# Variants of a minibinder against a Tll0287-like domain-containing protein

The target was a Tll0287-like domain-containing protein from Campylobacterota.

Target sequence: MNIGRLTFIGLMTSVMLFASQSGQNAMGPKPKKGDGEISQVVKTGQNATKLLLKTLGGNMKKHMKSGGPADALNFCALNAAKLTAKVDEKLGKNVSVKRITLKPRNPANEAEKDERKVLEALQTLHETGVRLPRHLIQETDGGYKFYKPLKIAKKVCLKCHGTNIDPKLEKTIAKFYPTDKATGYKMGDLRGAIVVTIKK

Starting binder sequence: MSELEELKELVREYAEKNGLKVEEVLKKLEELHEEFGEKAFDSFSKVLKVMIKSPEASAEYLYEDFRVFKKKFKK

This is the structural model for those sequences.
């Protein structure tokens, strides 16, 4: 079982899935028809997700340790898009990765129309107490989209996303993100997802 | 076509593809519709459409959705 390190919109430490696995019930059996194709989509999606989270999470952790939430926020505001673009370059022409959410801090992370339907479904599942899938694949006209749900897994995430944010930090958030919607979260809340777009 | 009839078509196709007992699955879906109001069923339907269209969707996942929505909307 390889639970990758997940960051909250790439700003915080890794996020663990809501429930531990006790077998294959959580994901169900792998599809038999197209096993090679779907298995490759999963592998590609997991690798892209891991790379993005390591890249953003590693830098976020470094800045949180050296300068606290304000320094980490400043780093992310200035650099997260550039780092995401570098990850896309490493993945090649046919694979891209981004963070998406229903409540963006950075407007660039707003989910597209089709992605919004997936996030809304995941949010409804979470609110009803259903265990979220570890990932979800959607077929598209040109290939696939792989979704990795991201939850608030660490209390440190709540320093920037919680219900009681330090006023000095609130000023920094408003400076970089005047349209910020990414507050009011609690532990375990669904923050968004990583989406990996895979062309055939 | 109504929301229920549209969902029944999708669920039938999914059940046939995966070797599930179609009439059992459709009966459970109809029981949920009768038990819950149209608004609650509409919410369930939107989630189910996303989940069953995935190439990785499984029978266990479908049953989890029924069970949890039943629990939530009965309380």
């Amino acid at each position: 079982m390889n639970i990758g390190r997940l960051t909250f919109i790439g700003l915080m430490t890794s996020v663990m899935l809501f429930a531990s696995q006790s077998g294959q019930n959580a994901m169900g059996p792998k599809p038999k028809k197209g096993d090679g194709e779907i298995s490759q989509v999963v592998k590609t999606g997991q690798n892209a997700t891991k790379l993005l989270l390591k890249t953003l999470g590693g830098n976020m952790k470094k800045h949180m340790k050296s300068g606290g939430p304000a320094d980490a926020l400043n780093f992310c505001a200035l650099n997260a898009a550039k780092l995401t673009a570098k990850v896309d370059e490493k993945l090649g022409k046919n694979v891209s990765v981004k963070r998406i959410t229903l409540k963006p801090r950075n407007p660039a992370n707003e989910a597209e129309k089709d992605e919004r339907k997936v996030l809304e479904a995941l949010q409804t599942l979470h609110e009803t107490g259903v265990r979220l899938p570890r990932h979800l694949i959607q077929e598209t006209d040109g290939g696939y989209k792989f979704y990795k749900p991201l939850k608030i897994a660490k209390k440190v995430c709540l320093k920037c996303h919680g219900t009681n944010i330090d006023p000095k930090l609130e000023k920094t958030i408003a400076k970089f993100y005047p349209t910020d919607k990414a507050t009011g979260y609690k532990m375990g809340d669904l923050r968004g997802a990583i989406v990996v777009t895979i062309k055939k | 076509m109504s929301e229920l009839e549209e969902l029944k078509e999708l669920v039938r196709e999914y059940a046939e593809k995966n070797g599930l007992k179609v009439e059992e699955v459709l009966k459970k879906l109809e029981e949920l519709h009768e038990e819950f109001g149209e608004k609650a069923f509409d919410s369930f339907s939107k989630v189910l459409k996303v989940m069953i269209k995935s190439p990785e969707a499984s029978a266990e996942y479908l049953y989890e959705d029924f069970r949890v929505f039943k629990k939530k909307f009965k309380k």

Nothing was measured in a laboratory: every structure and every outcome was predicted by computer.

1. K72L, in the binder's fourth helix, was predicted to destabilize the complex greatly. Lys72 had rested against target Thr128, whereas the mutant could not be placed on the target with confidence. Leucine is shorter than lysine, branched and uncharged, so the position may have needed reach or polarity. The starting design remained the parent, the best design so far and the basis for the next mutant.

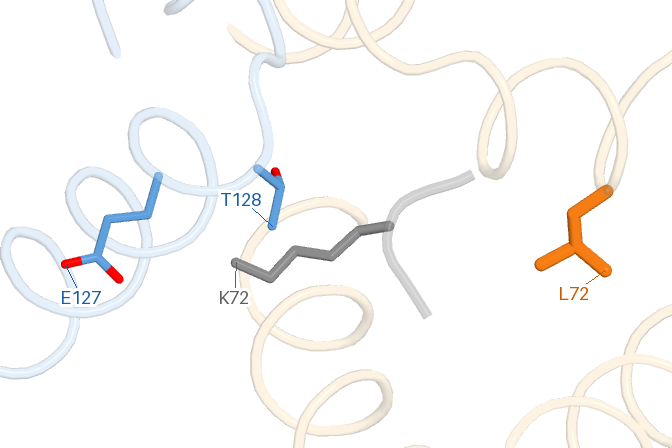
K72L laid onto the parent's pose near target Glu127 and Thr128, with the old side chain gray, the new one orange and target residues blue. The close-ups each come from a single predicted structure, whose polar contacts are dashed; the text follows the consensus of the predictions, so the two can differ.

2. F36I, in the second helix, far outperformed the parent in silico. Neither side chain made steady contact with the target, but the binder shifted, and its Tyr61 gained a contact with target Val130 and a hydrogen bond to the backbone of target Arg131. The smaller aliphatic residue may have acted indirectly, by changing how the binder's helices fitted together. This mutant became the parent.

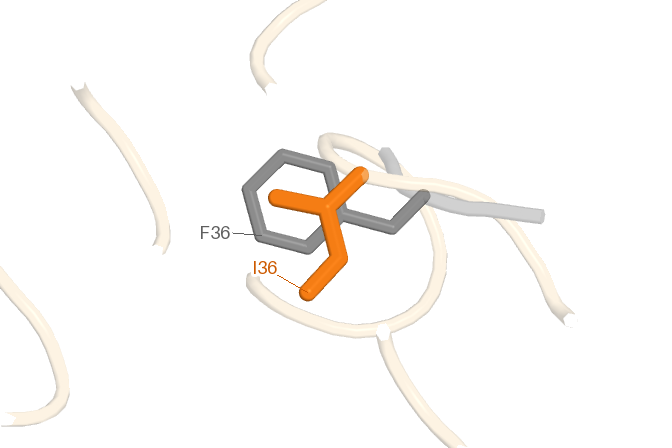
F36I, with the old binder laid onto the new pose and no target residue close enough to draw.

3. With E60R, in the fourth helix, the binder was predicted to bind much worse. Glu60 had lain against target Ile3, whereas arginine brought a positive charge close to target Arg131. The pose moved, and binder Tyr61 lost its hydrogen bond to the Arg131 backbone. Repulsion between the two arginines was a plausible contributor, and the edit was dropped.

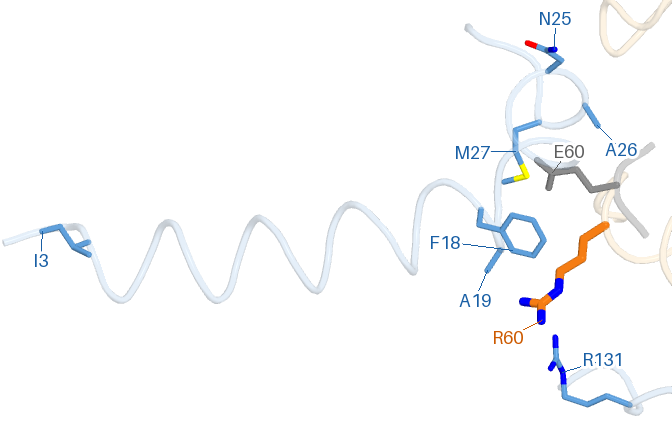
E60R among target residues including Ile3, Met27 and Arg131.

4. P55Y+E60N, which changed the fourth helix and the loop before it, underperformed the parent by a wide margin in silico. Tyr55 kept proline's contacts with target Ile38 and Ile137, reached target Lys33, and formed hydrogen bonds with target Glu139 and the Ile137 backbone. Asn60 gave up target Ile3 and only grazed Met27. In the altered pose, binder Phe66 met target Met12, binder Ser54 traded its hydrogen bond to Ile137 for one to target Gln138, and binder Glu56 lost its Ile38 contact and its hydrogen bond to target His135. The new contacts apparently did not repay the disruption, although neither edit could be blamed alone. Both were discarded.

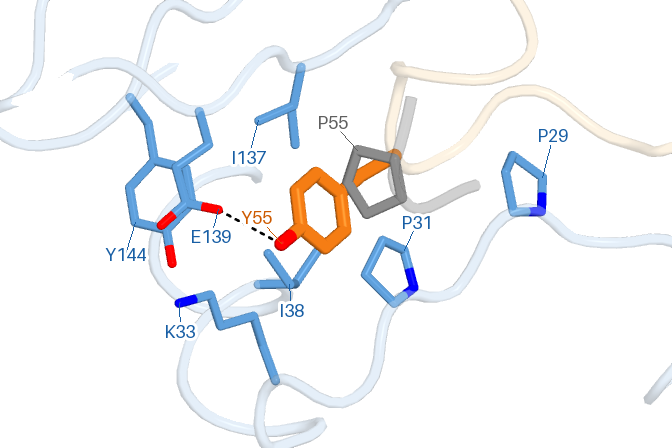
P55Y, with the old binder laid onto the new pose, near target Lys33, Ile38, Ile137 and Glu139.

5. E24D, in the second helix, left predicted binding about the same. The edit shortened the side chain while preserving its charge, and neither residue touched the target consistently. Although the pose shifted, this was a conservative change outside the main interface, and the parent was retained.

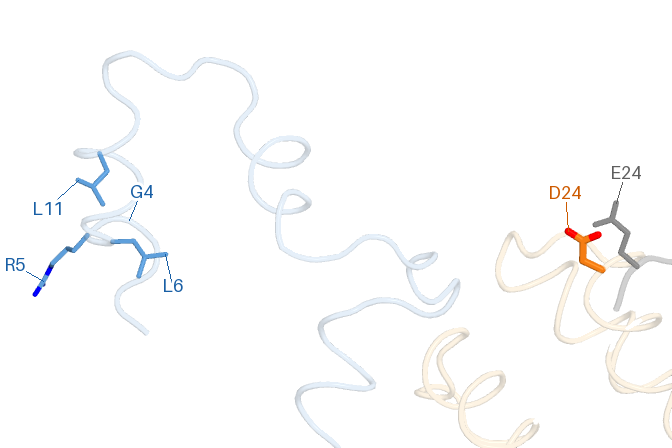
E24D with target Gly4, Arg5, Leu6 and Leu11.

6. A57F+F73Y, in the loop and the fourth helix respectively, was predicted to stabilize the complex. Binder position 57 had no stable target contact before or after, and either ring at position 73 merely brushed target Thr128. The binder moved, and its Tyr61 lost both the contact with target Val130 and the hydrogen bond to target Arg131. The contacts thus did not explain the gain, nor did this mutant separate the two edits. Both were carried forward.

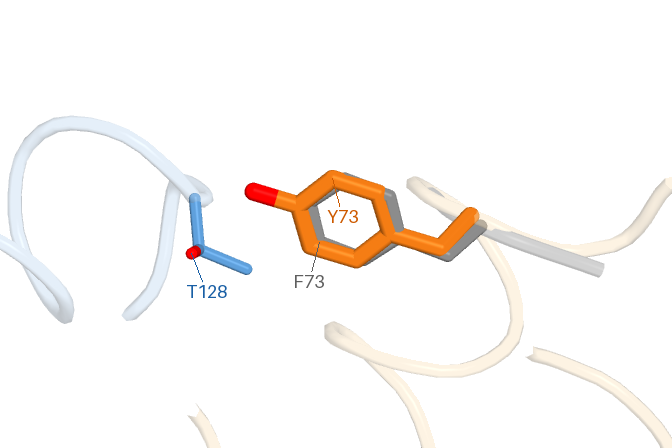
F73Y beside target Thr128.

7. S54F, in the loop, was predicted to make binding far worse. Ser54 had formed a hydrogen bond to the backbone of target Ile137, which a phenylalanine side chain cannot do. No reliable arrangement of the mutant complex emerged, however, so the result could not be assigned to the missing bond or to the ring's bulk. The parent stood.

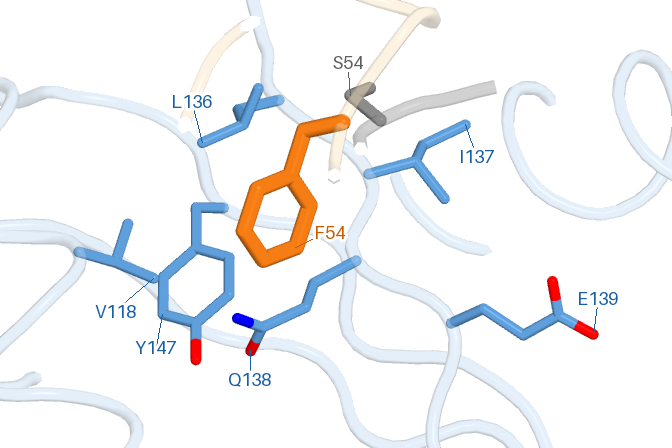
S54F laid onto the parent's pose, near target residues including Leu136, Ile137 and Gln138.

8. K72S, in the fourth helix, underperformed in silico. Serine still touched target Thr128 and even added a hydrogen bond to its backbone, but the pose changed and binder Val68 lost contact with target Gly129. Since both leucine and serine fell short here, lysine's length or charge probably mattered more than polarity alone. Lys72 was kept.

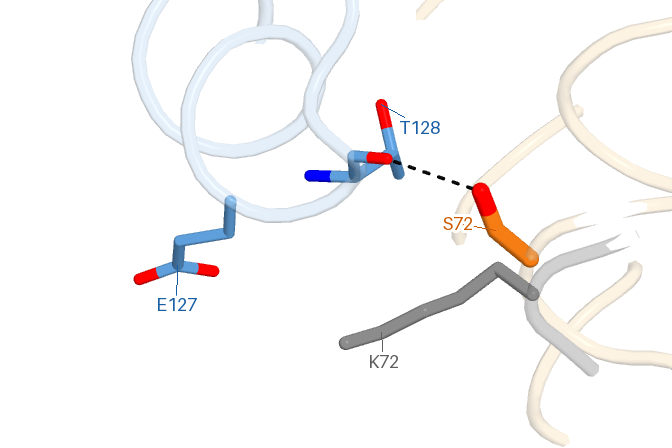
K72S beside target Glu127 and Thr128.

9. The mutant carrying D65M, in the fourth helix, was predicted to bind better. Asp65 had made only glancing contact with target Leu125 and Val130, whereas methionine settled against Leu125. Binder Tyr61 gained contacts with both of those residues, and binder Ser54 with target Leu136. A flexible nonpolar chain probably suited this hydrophobic patch better than a carboxylate, which is costly to remove from water. This mutant became the parent.

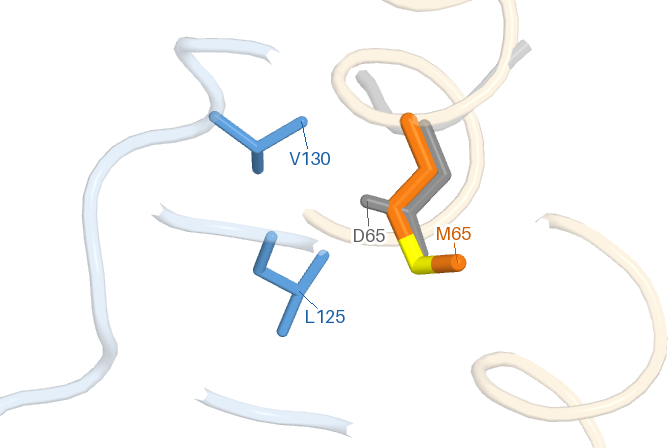
D65M with target Leu125 and Val130.

10. Y61E, in the fourth helix, performed about as well as the parent in silico. Tyr61 had covered target Leu125, Val130 and Pro133 and formed a hydrogen bond to the Arg131 backbone, while glutamate scarcely reached Pro133. Binder Met51 picked up a contact with Pro133, and binder Tyr73 lost its hold on target Thr128. The contacts did not explain why so much could be lost at so little cost. The edit was not adopted.

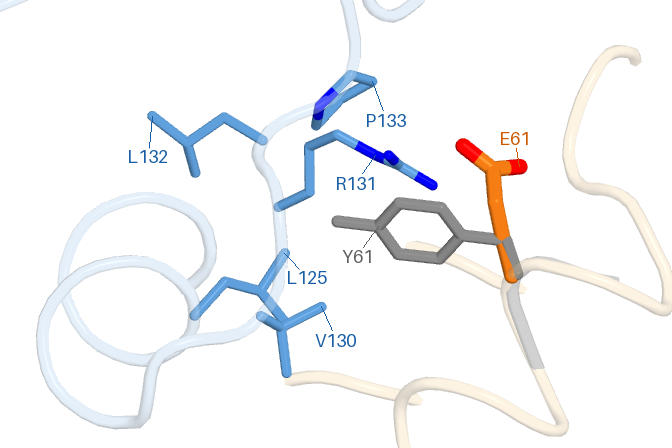
Y61E with target Leu125, Val130, Arg131, Leu132 and Pro133.

11. V47S, in the third helix, was predicted neither to stabilize nor to destabilize the complex. Serine preserved valine's contacts with target Ala121 and Leu125 but not Thr124, and binder Tyr73 lost its hydrogen bond to target Thr128. New contacts from binder Met51 to target Pro133 and from binder Phe69 to Leu125 may have compensated. Val47 stayed.

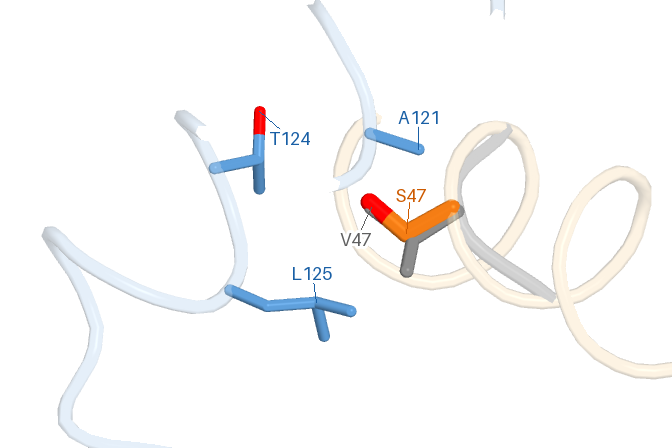
V47S with target Ala121, Thr124 and Leu125.

12. S54L, in the loop, made no appreciable difference to predicted binding. Leucine gave up serine's hydrogen bond to target Ile137, stayed against Leu136 and reached Gln138, while binder Pro55 gained contact with target Glu139. Added packing may have offset the lost bond. The parent was unchanged.

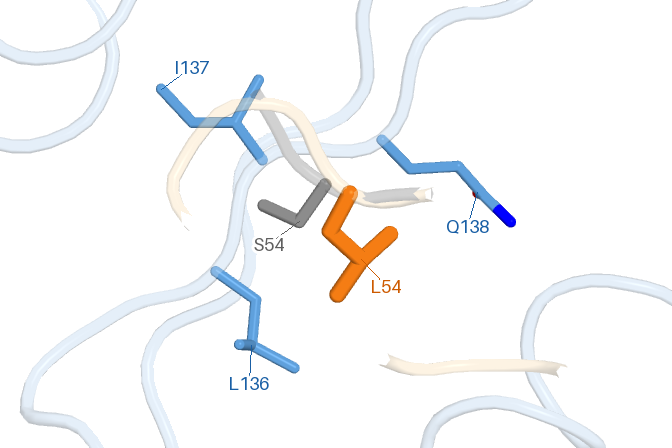
S54L with target Leu136, Ile137 and Gln138.

13. S54W, at the same loop position, roughly matched the parent in silico. Tryptophan lacked serine's hydrogen bond but spread across target Pro31, Pro133, Leu136 and Ile137. Binder Asn18 and Glu56 gained hydrogen bonds with target Lys32, while binder Met51 lost target Leu136 and Glu56 lost its packing against target His135. With leucine and tryptophan both tolerated, neither size nor the missing bond alone accounted for S54F, which had been made in a parent lacking Met65. Serine was retained.

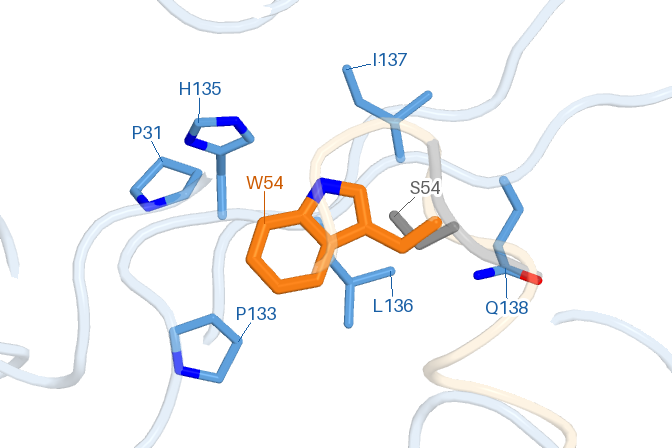
S54W among target residues including Pro31, Pro133, Leu136 and Ile137.

14. Y73F, which restored the original residue in the fourth helix, was predicted to bind about as well as the parent. Tyr73 had by now been leaning on target Thr128 and forming a hydrogen bond with it, whereas phenylalanine only skimmed it. Binder Tyr61 also lost target Pro133. The hydroxyl therefore seemed dispensable, which pointed to A57F as the likelier source of the gain in mutant 6, although Met65 had been added since. Tyr73 remained.

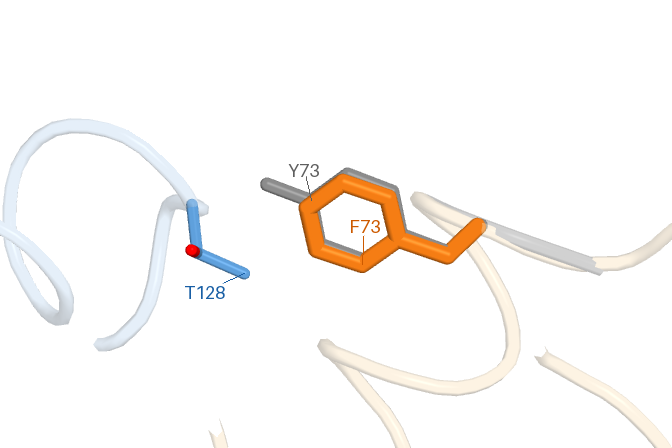
Y73F beside target Thr128, with the old binder laid onto the new pose.

15. E56D, in the loop, had little effect on the predicted stability of the complex. The shorter acid kept the contact with target Ile38 and the hydrogen bond to target His135, though it no longer lay against that ring. Small changes elsewhere may have cancelled out: binder Met51 and Pro55 each gained a contact, while binder Val50, Ser54 and Tyr73 each lost one. The edit was set aside.

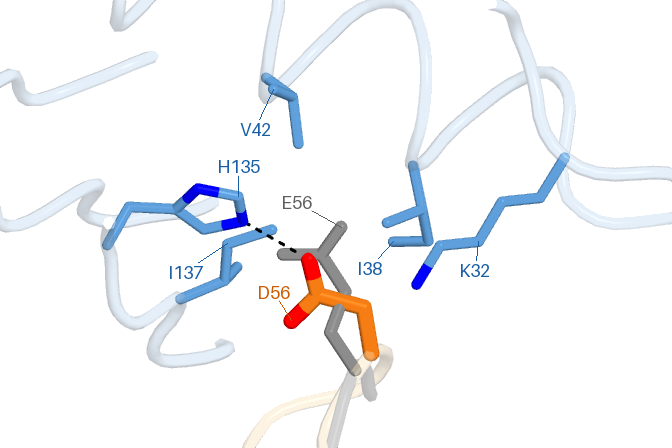
E56D with target Lys32, Ile38, Val42, His135 and Ile137.

16. E56V, at the same position, also came out level with the parent in silico. Valine exchanged glutamate's interactions with target Ile38 and His135 for a nonpolar contact with target Ile137. Binder Met51 gained target Pro133, while binder Ser54 and Tyr73 again lost interactions. Neither the negative charge nor the His135 hydrogen bond appeared essential, but Glu56 was kept.

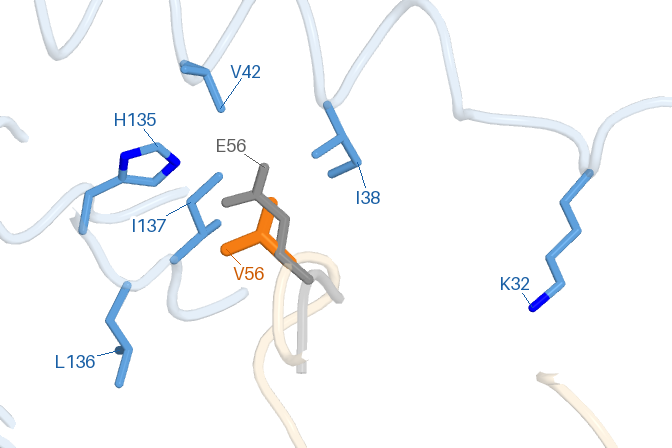
E56V near target residues including Ile38, His135 and Ile137.

17. F69A, in the fourth helix, left predicted binding essentially unchanged. The ring had contacted target Thr124, Thr128 and Val130, whereas alanine retained only a faint touch on Thr128. In the loop, binder Pro55 gained target Glu139, and binder Glu56 moved its packing from target His135 to Ile137. These adjustments did not clearly explain why the ring could be spared. The parent was retained.

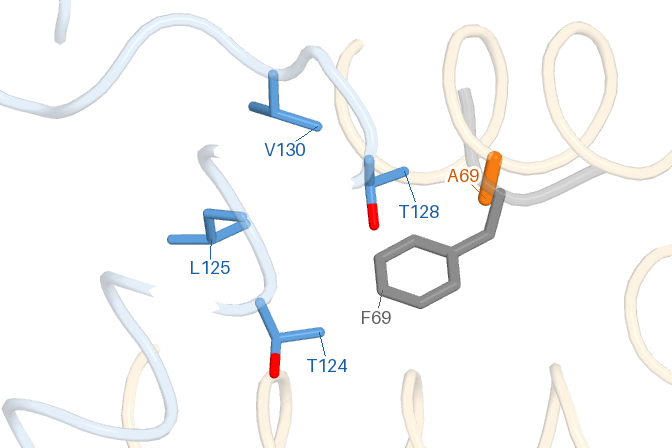
F69A with target Thr124, Leu125, Thr128 and Val130.

18. V68I, in the fourth helix, was neutral in silico. Both branched side chains sat against target Thr128, Gly129 and Val130, where a target helix runs into a loop. The extra carbon found no new partner and apparently added little, so the edit was not carried forward.

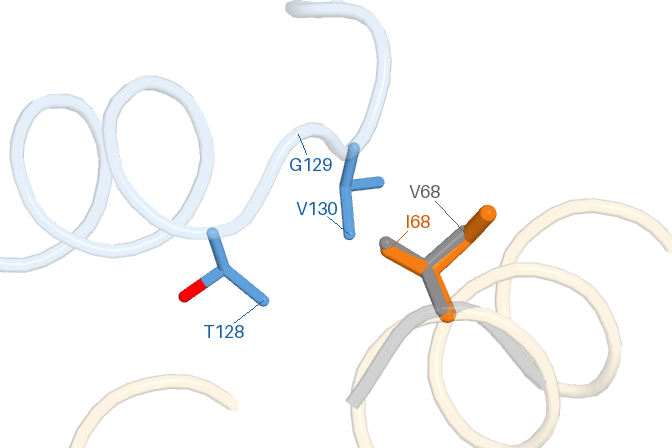
V68I with target Thr128, Gly129 and Val130.

The best design overall was mutant 9, which carried F36I+A57F+D65M+F73Y. It was predicted to bind far better than the starting design, and its interface was modelled with confidence.

Final binder sequence: MSELEELKELVREYAEKNGLKVEEVLKKLEELHEEIGEKAFDSFSKVLKVMIKSPEFSAEYLYEMFRVFKKKYKK

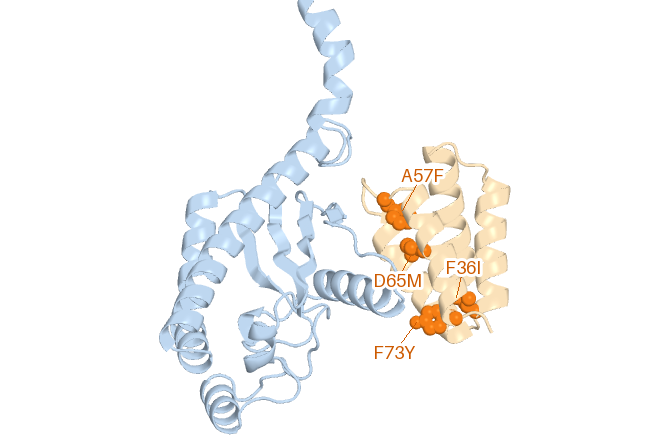
The whole final complex, with the target pale blue, the binder pale orange and the side chains that differ from the start as orange spheres.

Taken together, the predictions favored a largely nonpolar binder face over target Val118, Ala121, Leu125, Val130, Pro133 and Leu136. Binder Val47, Val50 and Met51 supplied it from the third helix, and Tyr61, Met65, Val68 and Phe69 from the fourth. The clearest preference on this face was for methionine over aspartate at position 65, beside target Leu125. Positions 47, 61 and 69 each tolerated a substantial change, though these changes were never combined, and position 68 accepted either valine or isoleucine.

In the binder's loop, Ser54, Pro55 and Glu56 met target Ile38 and the stretch from His135 to Ile137. Position 56 accepted either acid or valine, and position 54 accepted serine, leucine or tryptophan. The predictions also favored the long, positive lysine at binder position 72, next to target Thr128. Away from direct contact, they favored isoleucine at 36 and probably phenylalanine at 57.

They disfavored leucine or serine at binder position 72, arginine at 60 near target Arg131, the combination P55Y+E60N and, in the one parent tested, phenylalanine at 54. An added hydrogen bond was not, by itself, a dependable sign of better predicted binding.